# Side-chain choices in a minibinder against a DUF2262 protein

The binder covers a mixed surface of strands, loops and helices on its target, a DUF2262 domain-containing protein from Actinomycetes. Aromatic rings lie there among acidic side chains, small hydroxyl groups and a few basic residues.

Target sequence: MNYEFHDFETLVEIPGEWQVRLILSDDLDAAYVPLSPEMTARIAEALEEAPEWLAVARERIREEFPDGEVPELTSVCVLSEPLERWRFGVSFWLAEDREHGRGLQFAATETEGYTVVEYGGAEVAFY

The starting design is an 88-residue minibinder: RPASYRRRDRGTTEVYRARAEAVEKALRLLRRADKRGLDEDDAEALFDAVEIIADTSPDAYERIMDVLEDYAAEDPEIGRVYEERVRR

Predicted starting complex, target first:
């Protein structure tokens, strides 16, 4: 998969989701140069595995809003170089808090899958 | 093209989604301003995002404008666009 970023972002397709933005963090040195094939492949793998981390993220949001509607994914933000262990954020729109949304950061490893390491308003996905 | 009847509140959802994206963009640009300053295009994009927020949430606009006054004092491009769009 080849990504063509404009101003650090591009639209990506995730089955079952609507208009998801893939974003490279302004804080990431790798965002200022063309992505390596290895980094591109790791990002593509994470997007293919979206059903797994979406389930985790939505369950975390449901802990705060147990009777809420299903949150809508809006963006995926690459926060670190996707080495053996890497960080990415995900942001959501939700009816229960239209002004702030919700954001999470994941740490991803081969053995533990996707672990939530930060939770808060949508801005958490980007910092 | 999406079936809006099947997606209850689709029109409302799209409005709030656009606002959420504008808020995200504004916050990213303000962080960029803190880190390395904005160029002319970034400053214009910041105020474009603020206009979307104003159209959908006047209360949020007032809070954002308080923050923008602080940035306008320190970032030359934010200051220029602020004077063009807000003060005049």
């Amino acid at each position: 998969m080849n990504y063509e970023f404009h101003d650090f972002e591009t639209l990506v397709e995730i089955p079952g989701e609507w208009q998801v933005r893939l974003i490279l963090s302004d804080d990431l040195d790798a965002a200022y140069v063309p992505l390596s094939p290895e980094m591109t492949a790791r990002i593509a793998e994470a997007l293919e595995e979206a059903p797994e981390w979406l389930a985790v993220a939505r369950e975390r949001i449901r802990e705060e809003f147990p009777d809420g509607e299903v949150p809508e994914l809006t963006s995926v933000c690459v926060l670190s170089e996707p080495l053996e262990r890497w960080r990415f954020g995900v942001s959501f729109w939700l009816a229960e808090d239209r002004e702030h949304g919700r954001g999470l950061q994941f740490a991803a490893t081969e053995t533990e899958g996707y672990t939530v390491v930060e939770y808060g308003g949508a801005e958490v996905a980007f910092y | 093209r999406p079936a809006s009847y099947r997606r209850r509140d689709r029109g409302t959802t799209e409005v709030y989604r656009a606002r959420a994206e504008a808020v995200e963009k504004a916050l990213r640009l303000l962080r960029r301003a803190d880190k390395r300053g904005l160029d002319e295009d970034d400053a214009e994009a910041l105020f474009d995002a603020v206009e979307i927020i104003a159209d959908t949430s006047p209360d949020a606009y007032e809070r954002i404008m308080d923050v923008l006054e602080d940035y306008a004092a320190e970032d030359p491009e934010i200051g220029r666009v602020y004077e063009e769009r807000v003060r005049r």

All structures and outcomes here are computed rather than measured, with binding judged by scoring the interfaces of predicted complexes. Each variant mutates the running best, initially the starting design, and is compared with it.

## R17Q/L27F

Q: What follows from R17Q/L27F, both in the binder's second helix?

A: The variant is a poorer predicted binder. It removes a positive charge and enlarges a hydrophobic side chain, but neither it nor the starting design has a reliable placement on the target, so contacts cannot explain the result.

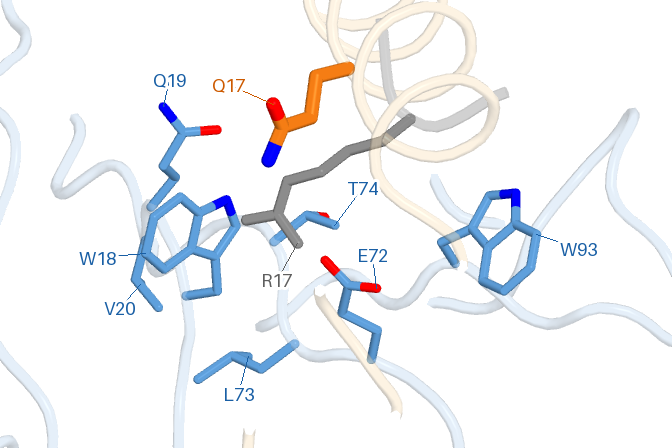
R17Q near target Trp18, Gln19 and Thr74, with the old side chain gray, the new one orange and target residues blue. Throughout, dashed lines are the polar contacts of just the one model drawn; a bond that most other predictions lack is treated as absent in the text.

## L27K/R31K

Q: How does L27K/R31K, placing two lysines in helix 2, fare?

A: It is inferior by the score. Position 27 gains a charge and position 31 stays positive, but the binding mode remains too uncertain to interpret.

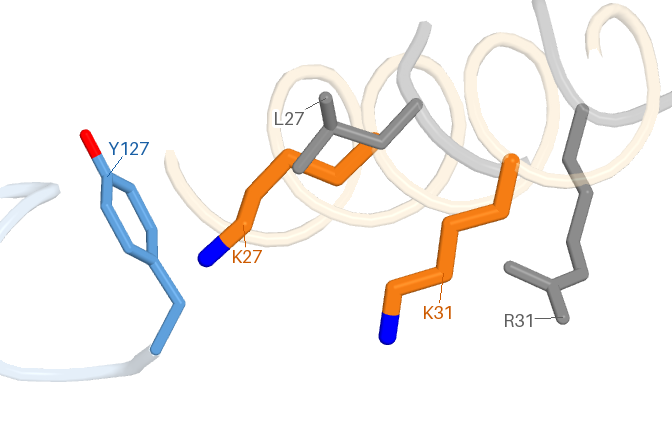
L27K/R31K near target Tyr127, with the old binder laid onto the new pose.

## K25R/R36E

Q: What does K25R/R36E do in the same helix?

A: The pair is predicted to diminish binding. A conservative swap accompanies a charge reversal, and without a dependable pose neither can be tied to an interaction.

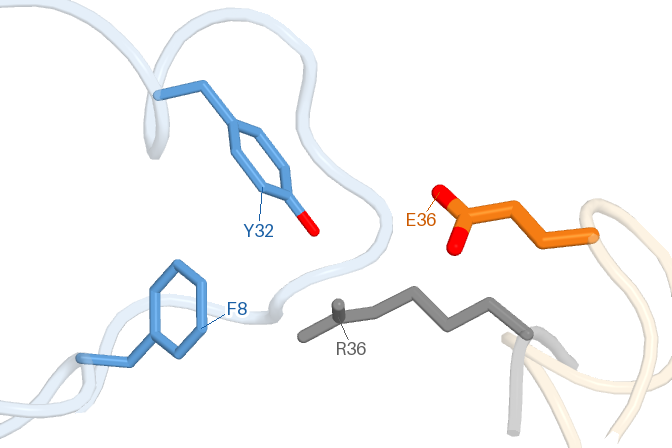
R36E with target Phe8 and Tyr32.

## R28Y/D42S

Q: What about R28Y/D42S, which removes a charge from each of helices 2 and 3?

A: This variant is expected to be a weaker binder. Its position on the target is again unsettled, leaving the cause open.

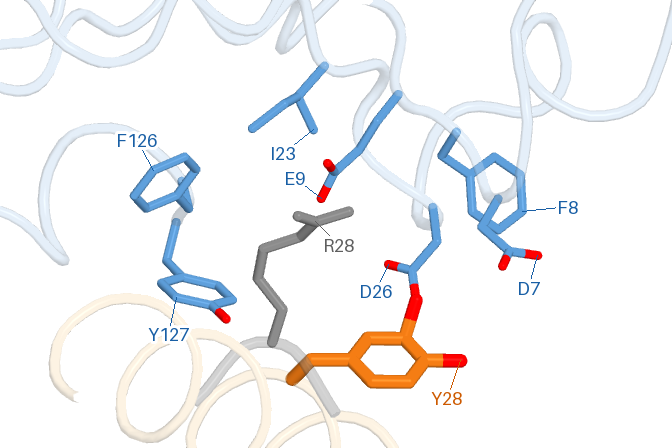
R28Y with target Glu9, Ile23 and Phe126.

## R63N

Q: Does R63N, in helix 4, make a difference?

A: It is predicted to be roughly neutral and is not kept. The docking is uncertain with either the long, charged arginine or the short amide.

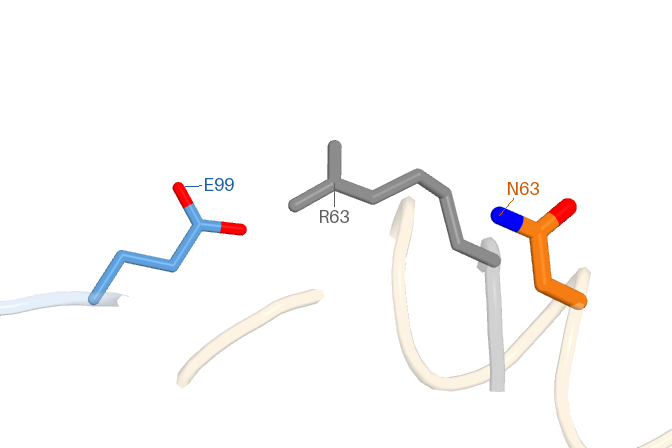
R63N beside target Glu99.

## T13M

Q: How does T13M, in a binder loop, compare?

A: It scores about the same. The longer, more hydrophobic methionine does not settle the pose, and the starting design remains the running best.

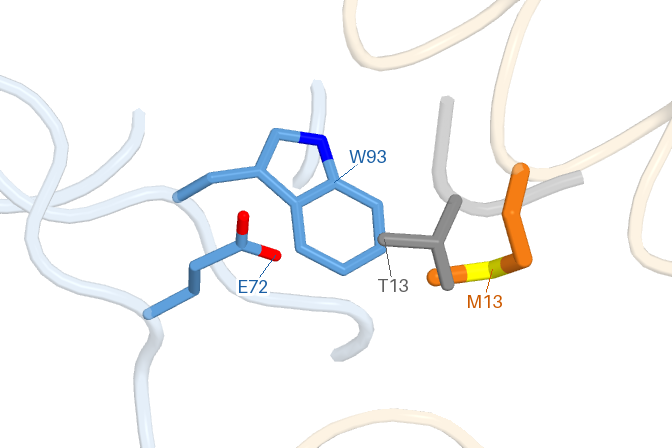
T13M with target Glu72 and Trp93.

## Y16E

Q: What happens when Y16E trades a ring for an acid in helix 2?

A: The variant is a far better predicted binder and becomes the running best. The complex now has a credible pose, with binder Glu16 resting against target Trp93 and Arg98. A negative charge plausibly suits that arginine, and the bulkier tyrosine may fit poorly there.

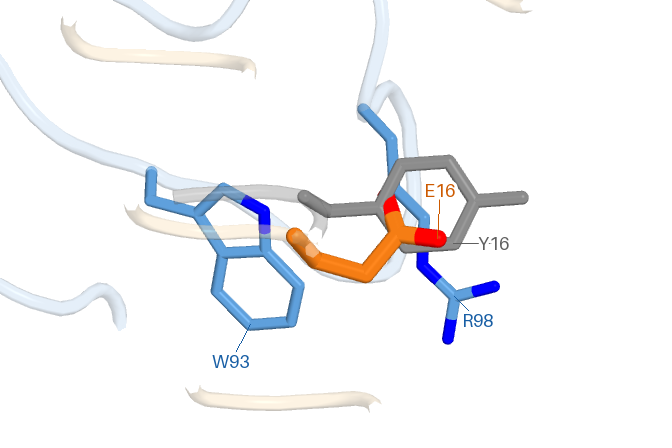
Y16E with target Trp93 and Arg98.

## R36K/S57E

Q: With Glu16 in place, what is the effect of R36K/S57E?

A: It is predicted to be deleterious. In helix 2, binder Arg36 hydrogen-bonds to target Tyr32, which lysine only grazes. Binder loop residue Ser57 lies against target Glu99, and glutamate keeps that contact while bringing like charges together. The lost bond, the repulsion or both could be responsible.

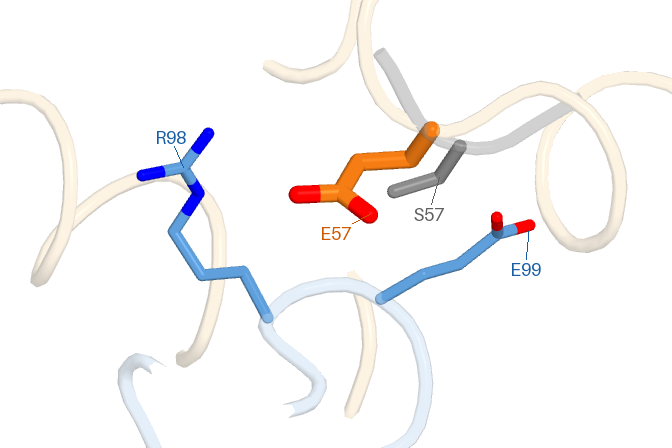
S57E with target Arg98 and Glu99.

## R28H

Q: How does the design respond to R28H in helix 2?

A: It is expected to be a much weaker binder. Binder Arg28 forms a salt bridge with target Glu9 and lies against Ile23 and Phe126, whereas the histidine variant cannot be placed reliably. Shorter and mostly uncharged, histidine probably cannot serve both the acid and its hydrophobic neighbours.

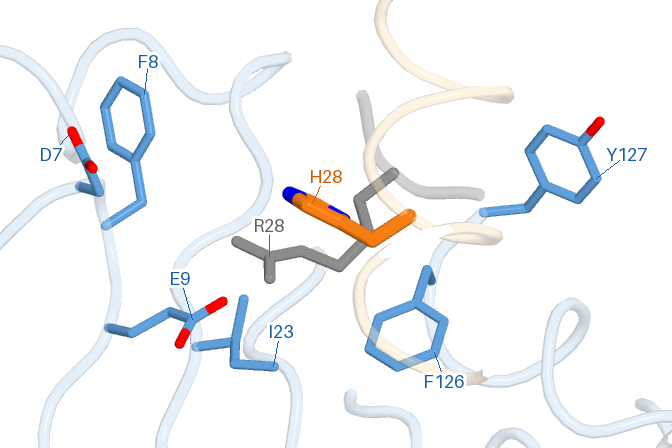
R28H with target Glu9, Ile23 and Phe126.

## E24F

Q: What comes of E24F, in the middle of helix 2?

A: It is far inferior by the score. Binder Glu24 hydrogen-bonds to target Thr74, Ser75 and Ser91 and touches Phe126. Phenylalanine meets target Ala122 and Phe126 but gives up those bonds, suggesting that the hydroxyl cluster needs a polar partner. Elsewhere, binder Glu14 loses contact with target Trp18, and binder Asp59 loses its backbone hydrogen bond to target Glu99.

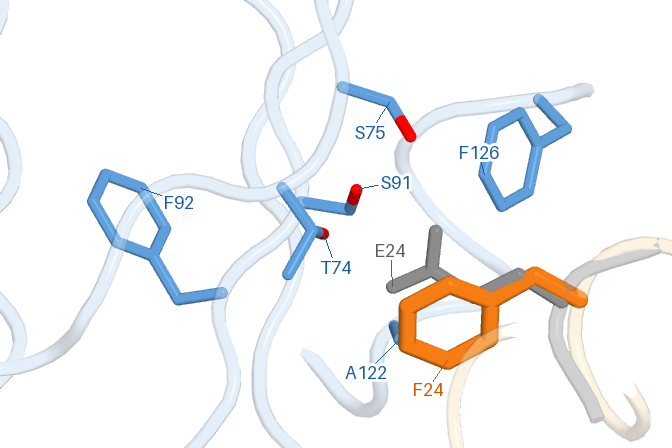
E24F with target Thr74, Ser75, Ser91, Ala122 and Phe126.

## R32H

Q: Where does R32H, further along helix 2, rank?

A: It is predicted to diminish binding sharply. Binder Arg32 forms salt bridges with target Asp7 and Asp26 and leans on Phe8, while histidine offers only a hydrogen bond to Asp26. The bridge from binder Lys25 to target Asp7 also goes. These acidic loops appear to favor a long, positive side chain.

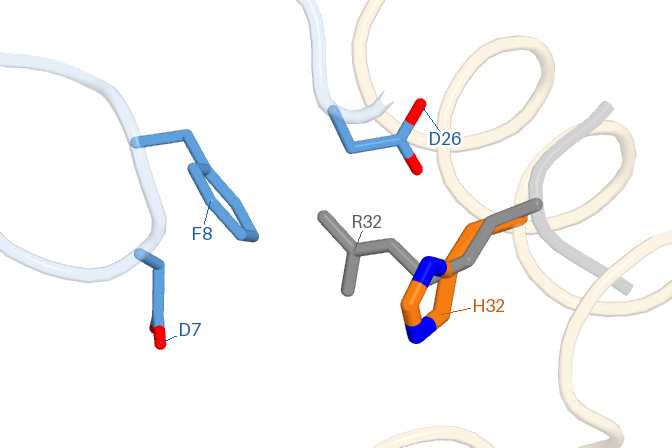
R32H with target Asp7, Phe8 and Asp26.

## L27F

Q: What does L27F do as a single mutation?

A: It yields a poorer predicted binder. Both side chains contact target Glu123, but the backbone hydrogen bond from position 27 to target Tyr127 disappears, as does the bridge from binder Arg32 to target Asp7. The ring may shift the helix without gaining new partners.

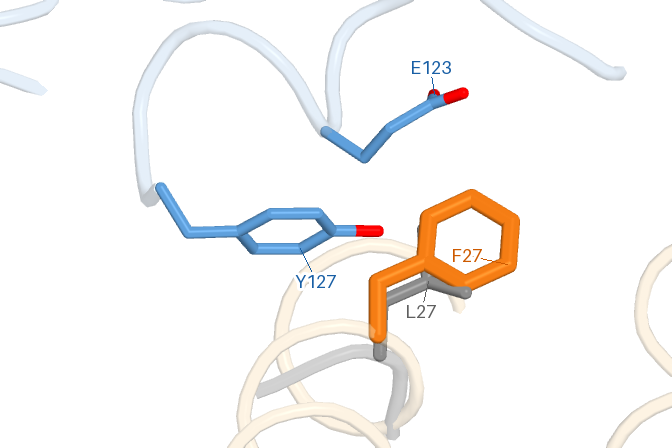
L27F with target Glu123 and Tyr127.

## E14H/R32M

Q: How does the helix 2 pair E14H/R32M perform?

A: It is predicted to be strongly deleterious. The pose becomes unreliable once binder Glu14, which touches target Trp18, and Arg32 are replaced. Methionine has length but no charge for target Asp7 and Asp26, which fits the R32H result, although His14 may contribute.

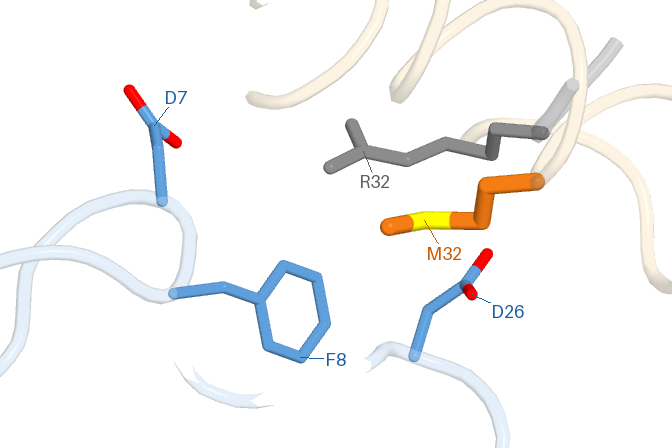
R32M with target Asp7, Phe8 and Asp26.

## E16Y/D59E

Q: What if E16Y/D59E restores the tyrosine and lengthens an acid in helix 4?

A: A much weaker binder is expected, with no trustworthy placement. In the running best, Glu16 meets target Trp93 and Arg98, and the Asp59 backbone bonds to target Glu99 despite their like charges. Given the Y16E result, the tyrosine is the likely cause, but D59E is not tested alone.

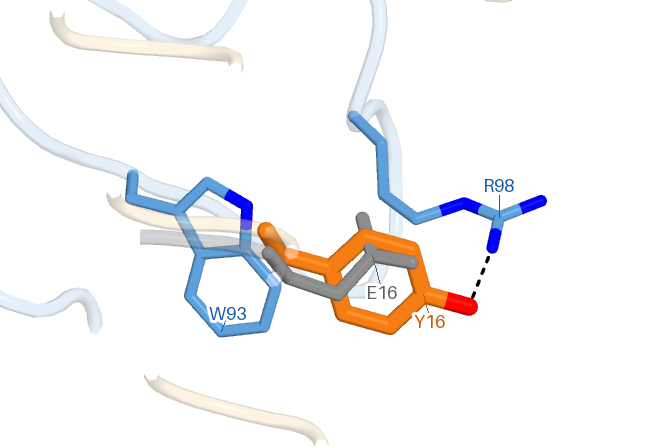
E16Y with target Trp93 and Arg98.

## T12F/V23R

Q: What results from T12F/V23R, enlarging one side chain in a loop and one in helix 2?

A: The pair is predicted to boost binding and joins Y16E in the running best. Binder Thr12 has no lasting partner, whereas Phe12 nestles against target Trp18, Glu72, Thr74 and Trp93. Binder Val23 only brushes target Glu99, while Arg23 lies along it and hydrogen-bonds to the backbone of Arg98 and Glu99.

Binder Glu16 also gains a hydrogen bond to target Trp93, though binder Arg17 loses contacts with target Leu73 and Thr74, and binder Leu27 its bond to target Tyr127. Aromatic packing and arginine's reach may both help, but their shares cannot be separated.

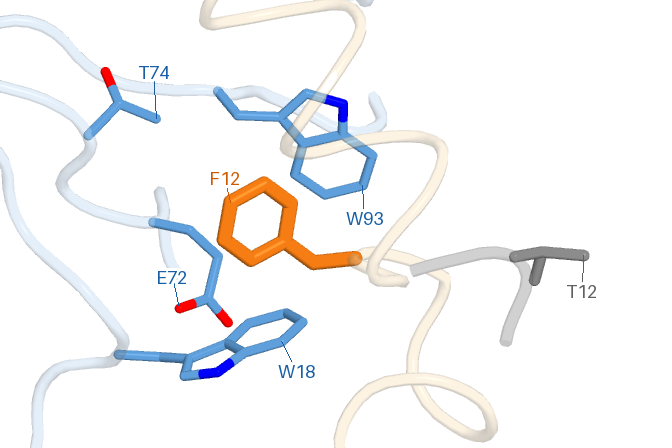
T12F with target Trp18, Glu72, Thr74 and Trp93, the old binder laid onto the new pose.

## L27Y/R32N

Q: How does L27Y/R32N, in helix 2, turn out?

A: The variant is a far poorer predicted binder. Beforehand, binder Leu27 touches target Glu123 and binder Arg32 pairs with target Asp26; afterwards the docking is uncertain. Losing the positive charge is a plausible cause, as with the other replacements of Arg32, though this pair does not isolate it.

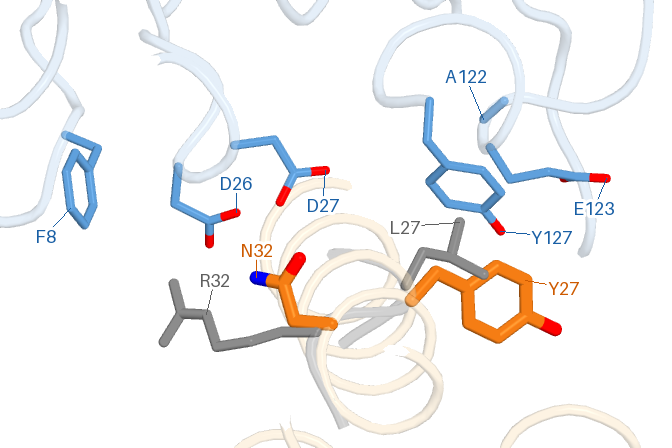
L27Y/R32N with target Asp26, Glu123 and Tyr127, the variant laid onto the earlier design's pose.

## E21D/L27Y

Q: What is the effect of E21D/L27Y, also in helix 2?

A: It is superior by the score, and both mutations are carried forward. Binder Asp21 keeps glutamate's contact with target Arg21 and adds a salt bridge. Binder Tyr27 spreads over target Ala122 and Phe126 as well as Glu123.

Binder Arg17 again rests on target Thr74 and binder Asp59 gains a hydrogen bond to target His100, while binder Lys25 loses its bridge to target Glu9. Either mutation could supply the gain. Tyrosine is at least tolerated here, which points further to R32N as the problem in the preceding variant.

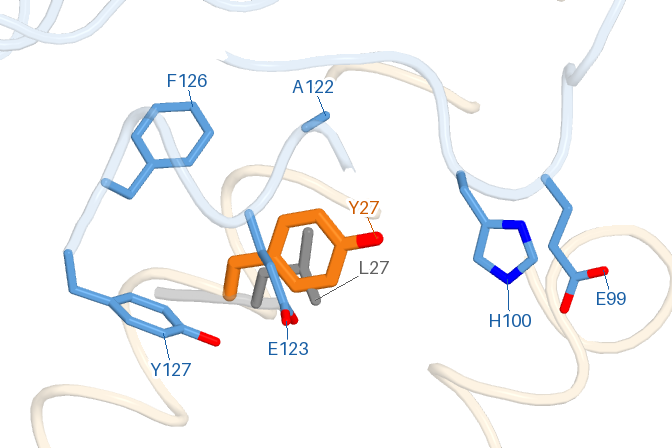
L27Y with target Ala122, Glu123 and Phe126.

## The design with T12F/Y16E/E21D/V23R/L27Y

The overall best carries these five mutations, has a confidently modelled interface and is a far better predicted binder than the start.

Its sequence: RPASYRRRDRGFTEVERARADAREKAYRLLRRADKRGLDEDDAEALFDAVEIIADTSPDAYERIMDVLEDYAAEDPEIGRVYEERVRR

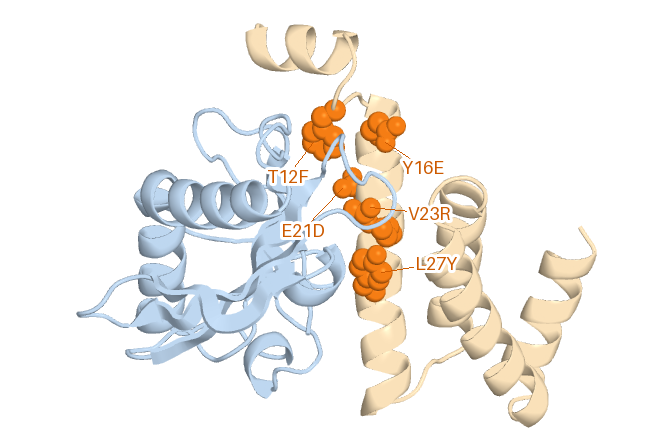
The whole final complex, with the target pale blue, the binder pale orange and side chains that differ from the start as orange spheres.

## What this target wants from a binder

The predictions favor an interface carried by the binder's second helix. Single mutations give the clearest support to Glu16 beside target Trp93 and Arg98, Glu24 at the hydroxyls of target Thr74, Ser75 and Ser91, and the long, positive Arg28 and Arg32 facing target Glu9 and Asp26 respectively.

Paired mutations suggest an aromatic residue at binder position 12 against the target's tryptophans, arginine at 23 reaching the target backbone, aspartate at 21 opposite target Arg21, and tyrosine at 27 against target Ala122, Glu123 and Phe126. In the final model, binder Lys25, Arg31 and Arg63 add salt bridges to target Asp7, Asp27 and Glu123 respectively.

The predictions disfavor tyrosine at binder position 16, phenylalanine at 24 or 27, and shorter, uncharged replacements for Arg28 or Arg32. Less certainly, they also argue against an extra acid at position 57, next to target Glu99.